Target, a bacterial DUF664 domain-containing protein: MTDHVDPPWEPPLAGTEIEHLVGALDRQRWTFRWKADGLDAEALGFRLPSSSLSLGALLKHLAACEALKMTWDIDASRPWEPFAREDAHLWAFESAATDSPEELYALYDGVVARARERTAELLASGGLDQTVALGQQWGVTVSLRRVLFDLLEEYARHTGHADLLREAVDGRVGEDPPEDWRPVS

Starting design, a 93-residue minibinder: RRRDDDDDFEEFLDDLRKWIKRQRRAVNKVEERSDGGDSPFDFDALREALDELEEAVRIIRELYDDDDADDDEAEAANERLFRLIRRFFRLFR

Folding the sequences together gives this model.
């Protein structure tokens, strides 16, 4: 009998709140990436008749959410490029249509990798109750827990959008990638 | 007590007003670039949210300038201001 190692999108069955939250967030990061994976520019730009969302735009939008939440929201530091701009959320949707698939995948994958490292650093220095910079300028206390749950909510909504977009593009359905799938670098 | 703290809070409110103006310019600029094409954004809703933010800033400034203002009213106004800021960001989809 060989040892079995769960794929990276399989969250733990039991554990601490941190382990569950990080596992759930990573599951969304991986399964969203699978729904967007391996498409050309036409497929990444595809829109359902009822919406102006596309998988390409969602790749860049979620990268922007990650970059801003891990910098500006946490400690008011400069967002990671190319999101160091005042209109980052608006610009991410607008500009995605002119990016190549390779640029969009590299951007998403790179930002997610940085966000994983940043989250690990923050959680190594304290718990989910750490106070973050978000809200302090407005006299409100916000926790790291809240920032991470907001990111999870963002992914949950957009992964559902990605499911429908992907199914319309090439019929891919289901919530889990094949166990040996990994995104192409 | 309130006099020294009021100077720092006035600077915060001035910075927030400037931030609102910058956001409004960005919203208007993105709308111009869309020029009647499809957009994932509701630009009128974004501007309405910024209008509500401007009004909320005026209200909280008046509460902090009023020596008789209720502390509970000031706390409620701060929470409303932050909820309006969060609502604005959620309009970005």
């Amino acid at each position: 009998m060989t040892d079995h190692v769960d794929p990276p999108w399989e969250p733990p069955l039991a554990g601490t709140e941190i382990e569950h939250l990080v596992g759930a967030l990573d599951r969304q990061r991986w399964t969203f990436r699978w729904k967007a994976d391996g498409l050309d520019a036409e497929a990444l730009g595809f829109r359902l008749p009822s919406s102006s969302l596309s998988l390409g735009a969602l790749l860049k939008h979620l990268a922007a959410c990650e970059a801003l939440k891990m910098t500006w929201d946490i400690d008011a530091s400069r967002p990671w490029e190319p999101f160091a701009r005042e209109d980052a959320h608006l610009w991410a949707f607008e500009s995605a249509a002119t990016d190549s698939p390779e640029e969009l995948y590299a951007l998403y994958d790179g930002v997610v990798a940085r966000a994983r490292e940043r989250t690990a650093e923050l959680l190594a220095s304290g718990g989910l109750d750490q106070t973050v910079a978000l809200g302090q300028q407005w006299g409100v206390t916000v926790s790291l827990r809240r920032v991470l749950f907001d990111l999870l909510e963002e992914y949950a909504r957009h992964t559902g959008h990605a499911d429908l977009l992907r199914e319309a593009v090439d019929g891919r359905v289901g919530e889990d990638p094949p166990e040996d799938w990994r995104p192409v670098s | 007590r309130r006099r020294d703290d009021d100077d720092d809070f006035e600077e915060f409110l001035d910075d927030l007003r400037k931030w609102i103006k910058r956001q409004r310019r960005a919203v208007n600029k993105v709308e111009e670039r869309s020029d009647g094409g499809d957009s994932p954004f509701d630009f009128d809703a974004l501007r309405e949210a910024l209008d509500e933010l401007e009004e909320a800033v005026r209200i909280i400034r008046e509460l902090y300038d009023d020596d008789d203002a209720d502390d509970d009213e000031a706390e409620a106004a701060n929470e409303r201001l932050f909820r309006l800021i969060r609502r604005f960001f959620r309009l970005f989809r």

The site on the target includes a largely nonpolar patch formed by L134, G135, W138, V140 and V142, and a helical stretch bearing H89, L90 and F93. Around these lie charged and polar residues, among them R47, S52, K69, E86, E94, D150, E154 and H158. The binder meets the site with helix 1, the loop after it, and helix 3 with its tail. Every structure and binding outcome here comes from computation, and nothing has been measured.

Each variant is made from the current lead, the best design so far, and compared with it. The starting design is the first lead, and all mutations are in the binder.

Does the variant with V27→R and F92→W show enhanced predicted affinity over the current lead? No, it is greatly diminished, and the binder cannot be placed reliably. In the lead, V27 of helix 1 grazes the target's L90, while F92 of helix 3 rests against H89 and L90. A long charged chain and a larger ring could each crowd this area, but their effects cannot be separated.

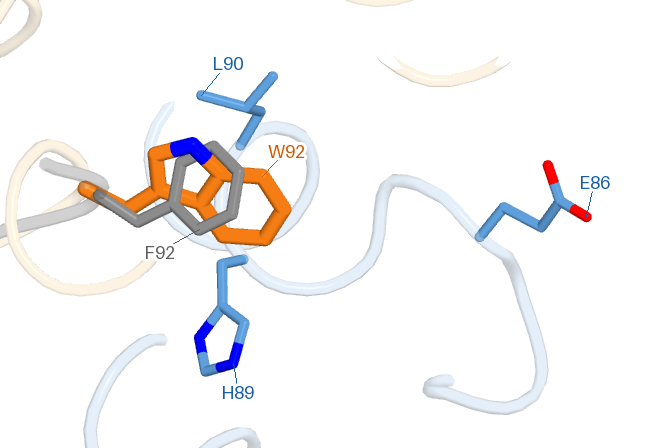
F92→W near the target's E86, H89 and L90, with the old side chain in gray, the new one in orange and target residues in blue. The close-ups each come from a single predicted structure, whose polar contacts are dashed; the text counts only contacts that most of the models share.

Do Q23→F, R33→Y, D38→E and F82→M together help, hurt or make no difference? They hurt predicted binding badly, leaving no trustworthy pose. In the lead, Q23 of helix 1 brushes the target's E86, R33 forms salt bridges with D87 and E94, and the loop residue D38 pairs with R47. F82 of helix 3 lies on the nonpolar patch. Losing the charge at 33 or the ring at 82 could be costly, though no single mutation can be blamed.

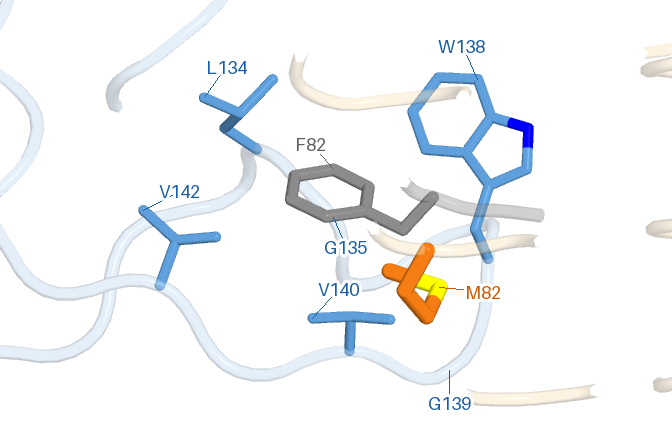
F82→M, with the variant laid onto the earlier design's pose, beside the target's L134, W138, V140 and V142.

Does D5→Q strengthen the binder's hold on the target? No, predicted binding stays roughly where it was, and the lead stands. Position 5, early in helix 1, makes no lasting contact with the target as either residue, which may be why removing its charge matters little.

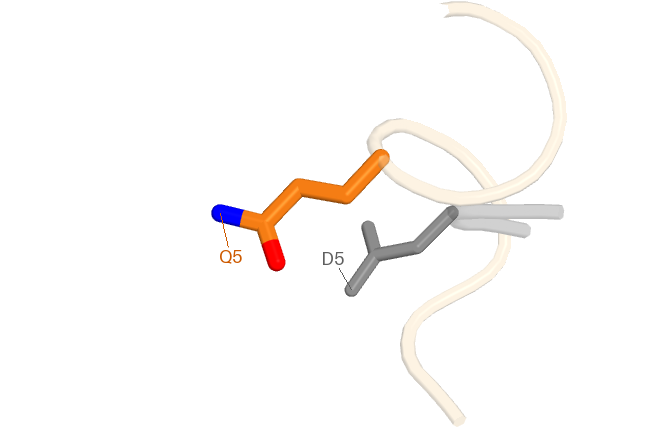
D5→Q, with the old binder laid onto the new pose and no target residue near enough to draw.

Is affinity enhanced in the variant combining F12→Y, S39→Q, I85→V and F92→Y? No, it is computed to be comparable, so none is kept. Y12 in helix 1 still meets the target's Q137 and W138, and Q39 in the loop keeps the hydrogen bond between its backbone and S52. On helix 3, V85 stays against W138 and Y92 against H89 and L90. The binder's D38 and P40 add contacts with the target's R47 and L53, without apparent benefit.

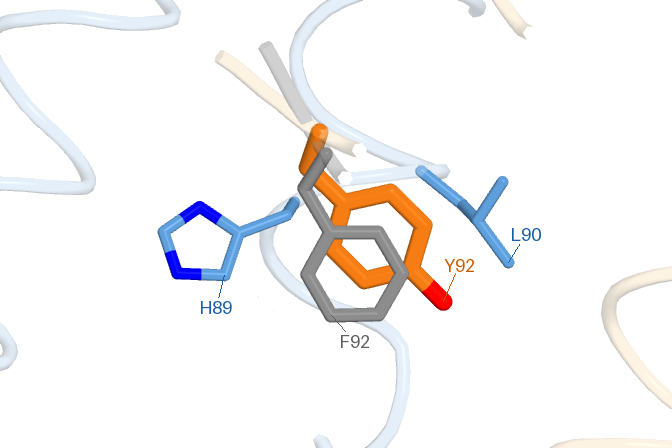
F92→Y beside the target's H89 and L90.

How does R93→E rate: helpful, harmful or neutral? It is predicted to be neutral, and the lead is unchanged. R93, the binder's final residue, leans on the target's L53 and hydrogen bonds through its backbone to H158. E93 gives up both contacts and sits near the like charge of E154. That looks unfavorable, so the contacts do not explain the even result.

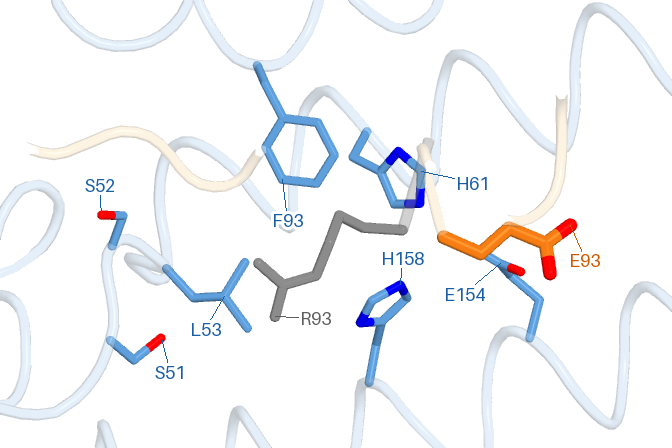
R93→E among the target's L53, H61, E154 and H158.

Do D5→Q, F9→N, E75→Q and R93→E together tighten the binder's grip? Yes, they strengthen predicted binding, and this variant becomes the current lead. Positions 5 and 9 of helix 1 stay clear of the target. On helix 3, E75 had no stable contact, whereas Q75 hydrogen bonds to the backbone of the target's W138 and G139 and nestles against G139. E93 now touches E154 and has the backbone bond to H158.

An amide can donate hydrogen bonds to backbone carbonyls, which a carboxylate cannot, so Q75 is a plausible contributor. D5→Q and R93→E were each neutral alone, but F9→N or the combination may also matter.

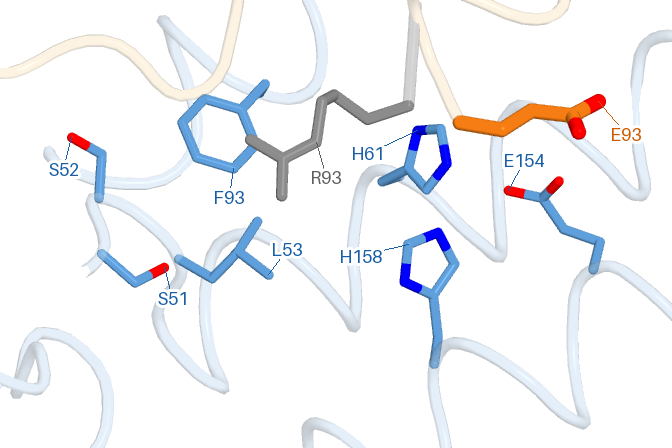
R93→E with the target's S52, L53, H61, E154 and H158.

Does the F82→Y variant show enhanced affinity over the current lead? No, its predicted affinity is diminished. F82 of helix 3 contacts the target's L134, G135, W138, V140 and V142. Tyrosine keeps the others but loses W138, and the binder's Q75 no longer nestles against G139. The added hydroxyl probably suits this nonpolar patch poorly and shifts the ring.

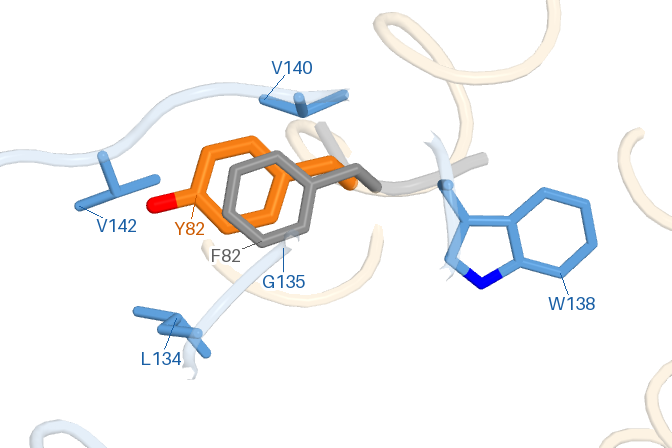
F82→Y against the target's L134, G135, W138, V140 and V142.

Do R22→Q, Q23→N, G37→A and F41→M help, hurt or leave things level? They hurt severely in the prediction, which finds no dependable binding position. In the lead, R22 of helix 1 forms a salt bridge with the target's E86, and Q23 hydrogen bonds to that residue's backbone. In the loop, G37 makes no contact, while F41 rests on L90 and F93. The variant removes a charge, shortens an amide, restricts the loop and replaces a ring, any of which could contribute.

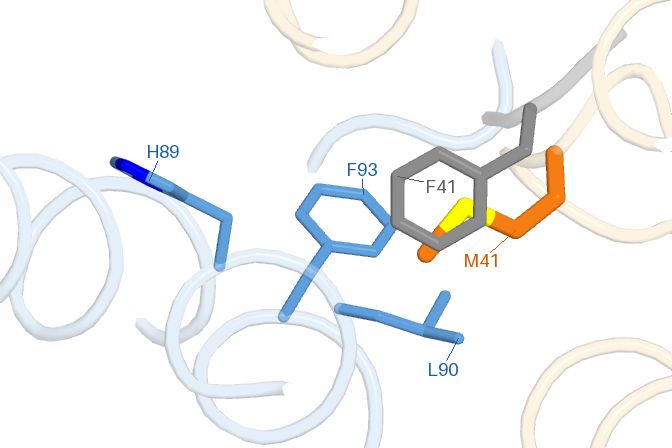
F41→M near the target's H89, L90 and F93.

Does E79→D strengthen the hold on the target? No, modelled binding gets weaker. E79 of helix 3 lies against the target's V140, which D79 only just reaches, and the binder's Q75 again loses its close fit with G139. Because the charge is unchanged, the likely cause is aspartate's shorter reach, perhaps along with its lower preference for helices.

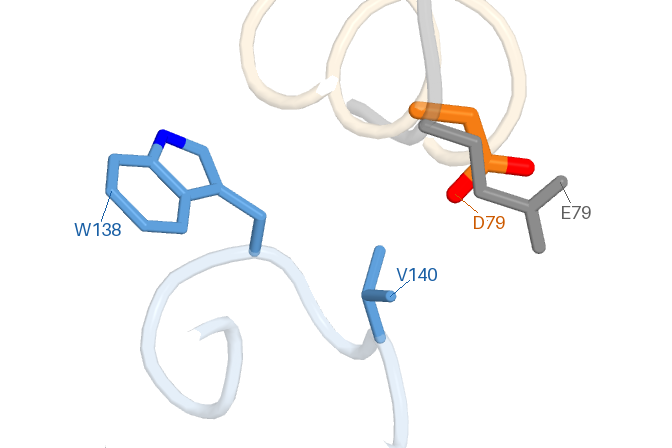
E79→D beside the target's W138 and V140.

Is affinity enhanced in the L53→M variant? Yes, predicted affinity is enhanced, and this becomes the current lead. The binder's position 53, in helix 2, has no persistent contact with the target before or after. Elsewhere, R33 stops lying against the target's E94, and E93 loses its backbone bond to H158. The contacts do not account for the gain, which might arise from packing within the binder.

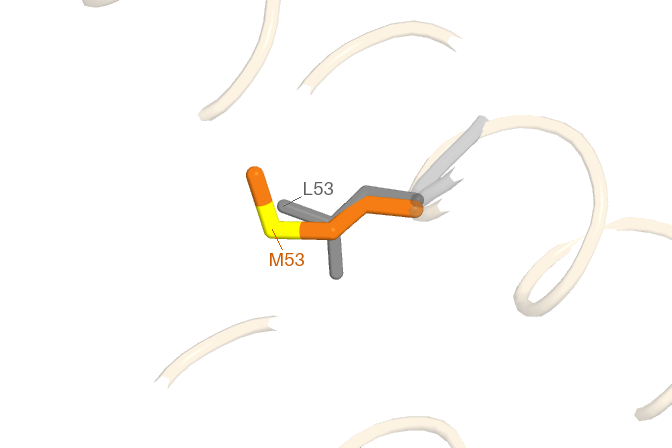
L53→M in the binder, with no target residue close enough to be drawn.

Would you rate W19→I as helpful, harmful or neutral? It is predicted to be harmful. W19 of helix 1 only skims the target's E86, and I19 makes no regular contact, while the binder's E93 recovers its bond to H158. So small a change at the interface hardly explains the loss. The large ring may instead help support the binder's own shape.

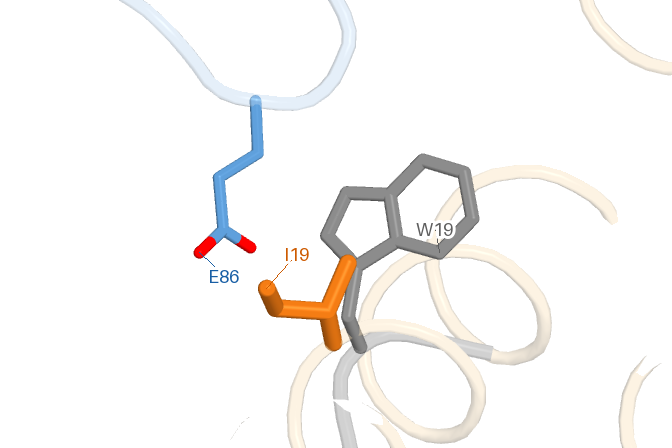
W19→I near the target's E86.

Do N78→L and R86→W, both on helix 3, make the binder hold on more firmly? No, computed binding stays about the same, and neither is kept. N78 sits against the target's W138, which L78 merely brushes. R86 forms a salt bridge with D150, and W86 trades it for contact with L134, V142 and R146. The binder's L16 gains contact with W138 as Q75 eases away from G139. The gains and losses may cancel.

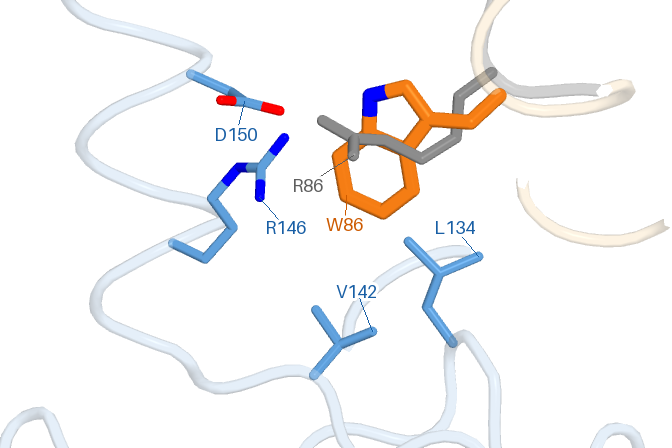
R86→W among the target's L134, V142, R146 and D150.

Does the variant with I85→H and F92→L show enhanced affinity? Yes, it is enhanced in the model, making this the current lead. Both helix 3 positions keep their partners, with H85 against the target's W138 and L92 against H89 and L90. The binder's E93 gains a salt bridge with K69 and a backbone hydrogen bond to H61, and R33 settles back against E94, although R86 loses its bridge to D150. A smaller residue at 92 may let the tail seat better, and histidine offers W138 a ring, but neither mutation is tested alone.

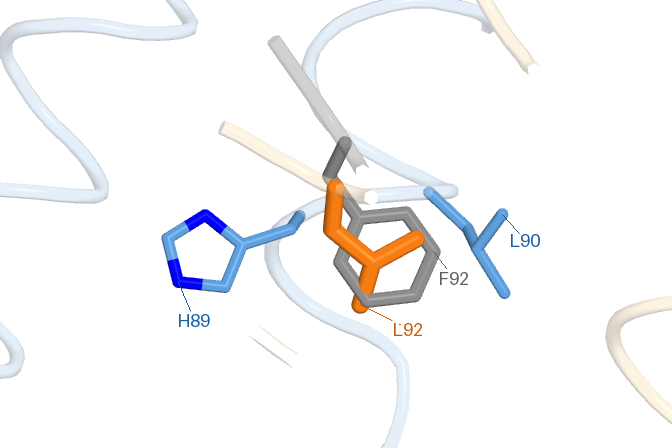
F92→L beside the target's H89 and L90.

Is the pairing of W19→I and N78→K helpful, harmful or neutral? It is predicted to be very harmful. I19 in helix 1 now contacts the target's Q137 and W138, where W19 skimmed E86, and position 78 in helix 3 moves from W138 to G139. The binder's F12 loses Q137, Q23 loses its bond to E86, and L16 and M53 come against W138, suggesting a rearranged interface. W19→I already hurt an earlier lead, so K78 cannot be assigned the whole loss.

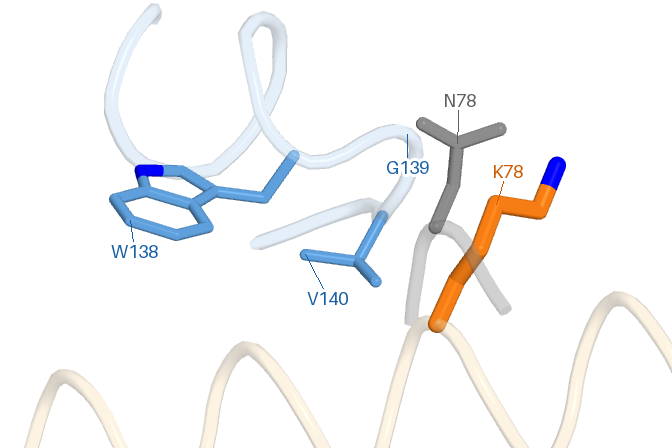
N78→K near the target's W138, G139 and V140.

Do D15→L and F89→M strengthen the binder's hold? No, predicted binding remains much as it was, and the lead stands. Position 15 of helix 1 stays out of contact. F89 of helix 3 rests on the target's H89, which M89 touches only lightly. The binder's R86 swaps its L134 contact for the D150 salt bridge, and R33 draws back from E94. The ring at 89 appears dispensable in this combination.

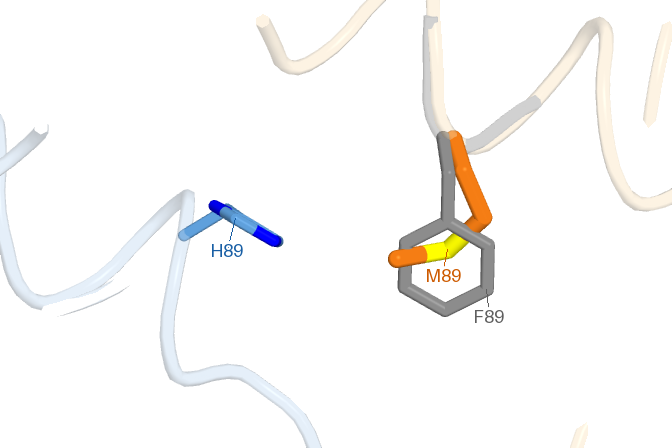
F89→M beside the target's H89.

Does the variant carrying D38→Y, F82→E, R86→K and E93→R show enhanced affinity? No, predicted affinity is sharply diminished, and the pose shifts. In the loop, D38 touched the target's S52, while Y38 spreads along S50 to L53 and reaches H161. On helix 3, E82 retains only faint contact with Q137 and W138, and position 86 moves from L134 to W138. R93 loses the links that E93 had to K69, H61 and H158, and the binder's F12 leaves Q137 and W138. Putting a charge where F82 covered nonpolar surface is a likely cause, though it is not isolated.

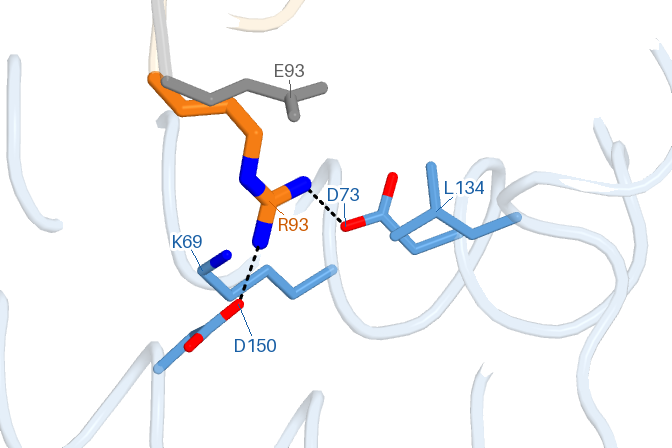
E93→R, with the old binder laid onto the new pose, near the target's K69, D73, L134 and D150.

Does D38→Y on its own help, hurt or make no difference? It is neutral in the prediction and is not kept. The loop residue exchanges contact with the target's S52 for S50, and the binder's R22 no longer lies against E86. This position seems tolerant, which suggests that the previous variant's loss depends on its other mutations.

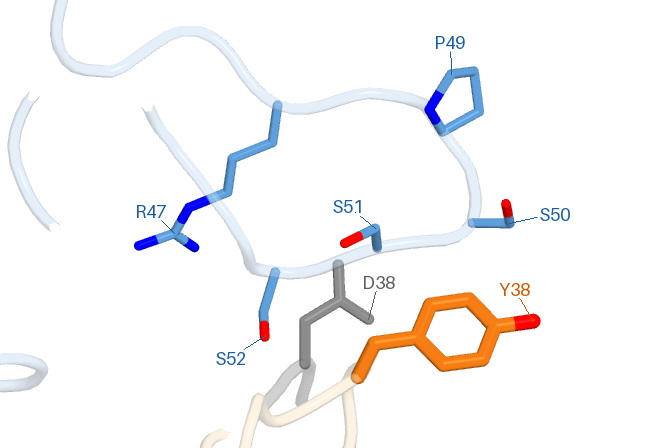
D38→Y beside the target's R47, S50, S51 and S52.

Does Q23→Y strengthen how the binder holds the target? No, binding is predicted to weaken. Q23 of helix 1 hydrogen bonds to the backbone of the target's E86, whereas Y23 lies against D87 and L90. The ring's new contacts apparently do not repay the loss of a well-placed hydrogen bond.

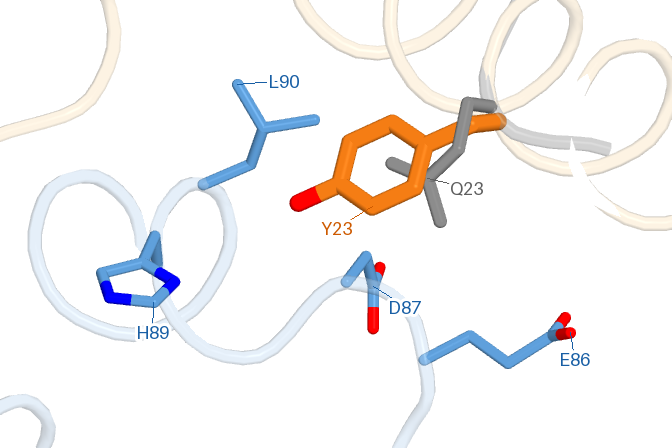
Q23→Y among the target's E86, D87, H89 and L90.

The best design overall carries D5→Q, F9→N, L53→M, E75→Q, I85→H, F92→L and R93→E. It is predicted to bind far better than the starting design, with a confidently modelled interface.

Final design: RRRDQDDDNEEFLDDLRKWIKRQRRAVNKVEERSDGGDSPFDFDALREALDEMEEAVRIIRELYDDDDADDDEAQAANERLFRLHRRFFRLLE

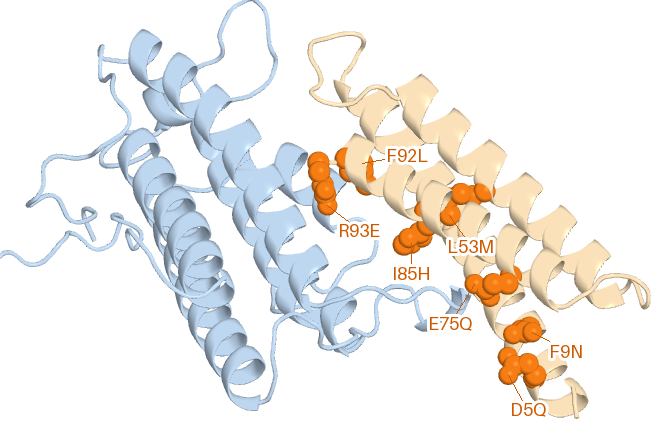
The whole final complex, with the target in pale blue, the binder in pale orange and side chains that differ from the start as orange spheres.

What does this target want from a binder? The predictions favor close cover of its W138 patch, with phenylalanine at binder position 82, supported by F12, N78, L81 and H85. At the patch's edge, they favor glutamate over aspartate at 79 to reach V140, and the best design has glutamine at 75 to bond with the target's backbone.

Around the target's H89, L90 and F93, the favored design presents nonpolar side chains from V30, P40, F41 and L92. Polar contacts flank them, with Q23 bonding to the backbone of E86, and R22 and R33 pairing with E86 and E94. At the tail, E93 pairs with K69, although that mutation brings no predicted gain alone. Tryptophan at 19 and methionine at 53 are also favored, despite little or no contact with the target.

The predictions argue against a hydroxyl on the ring at 82, a shorter acid at 79, tyrosine at 23 and isoleucine at 19. A charge at 82, tryptophan at 92 and the loss of R22, R33 or F41 call for caution, though each appears only alongside other mutations. Positions 5 and 38 look more forgiving.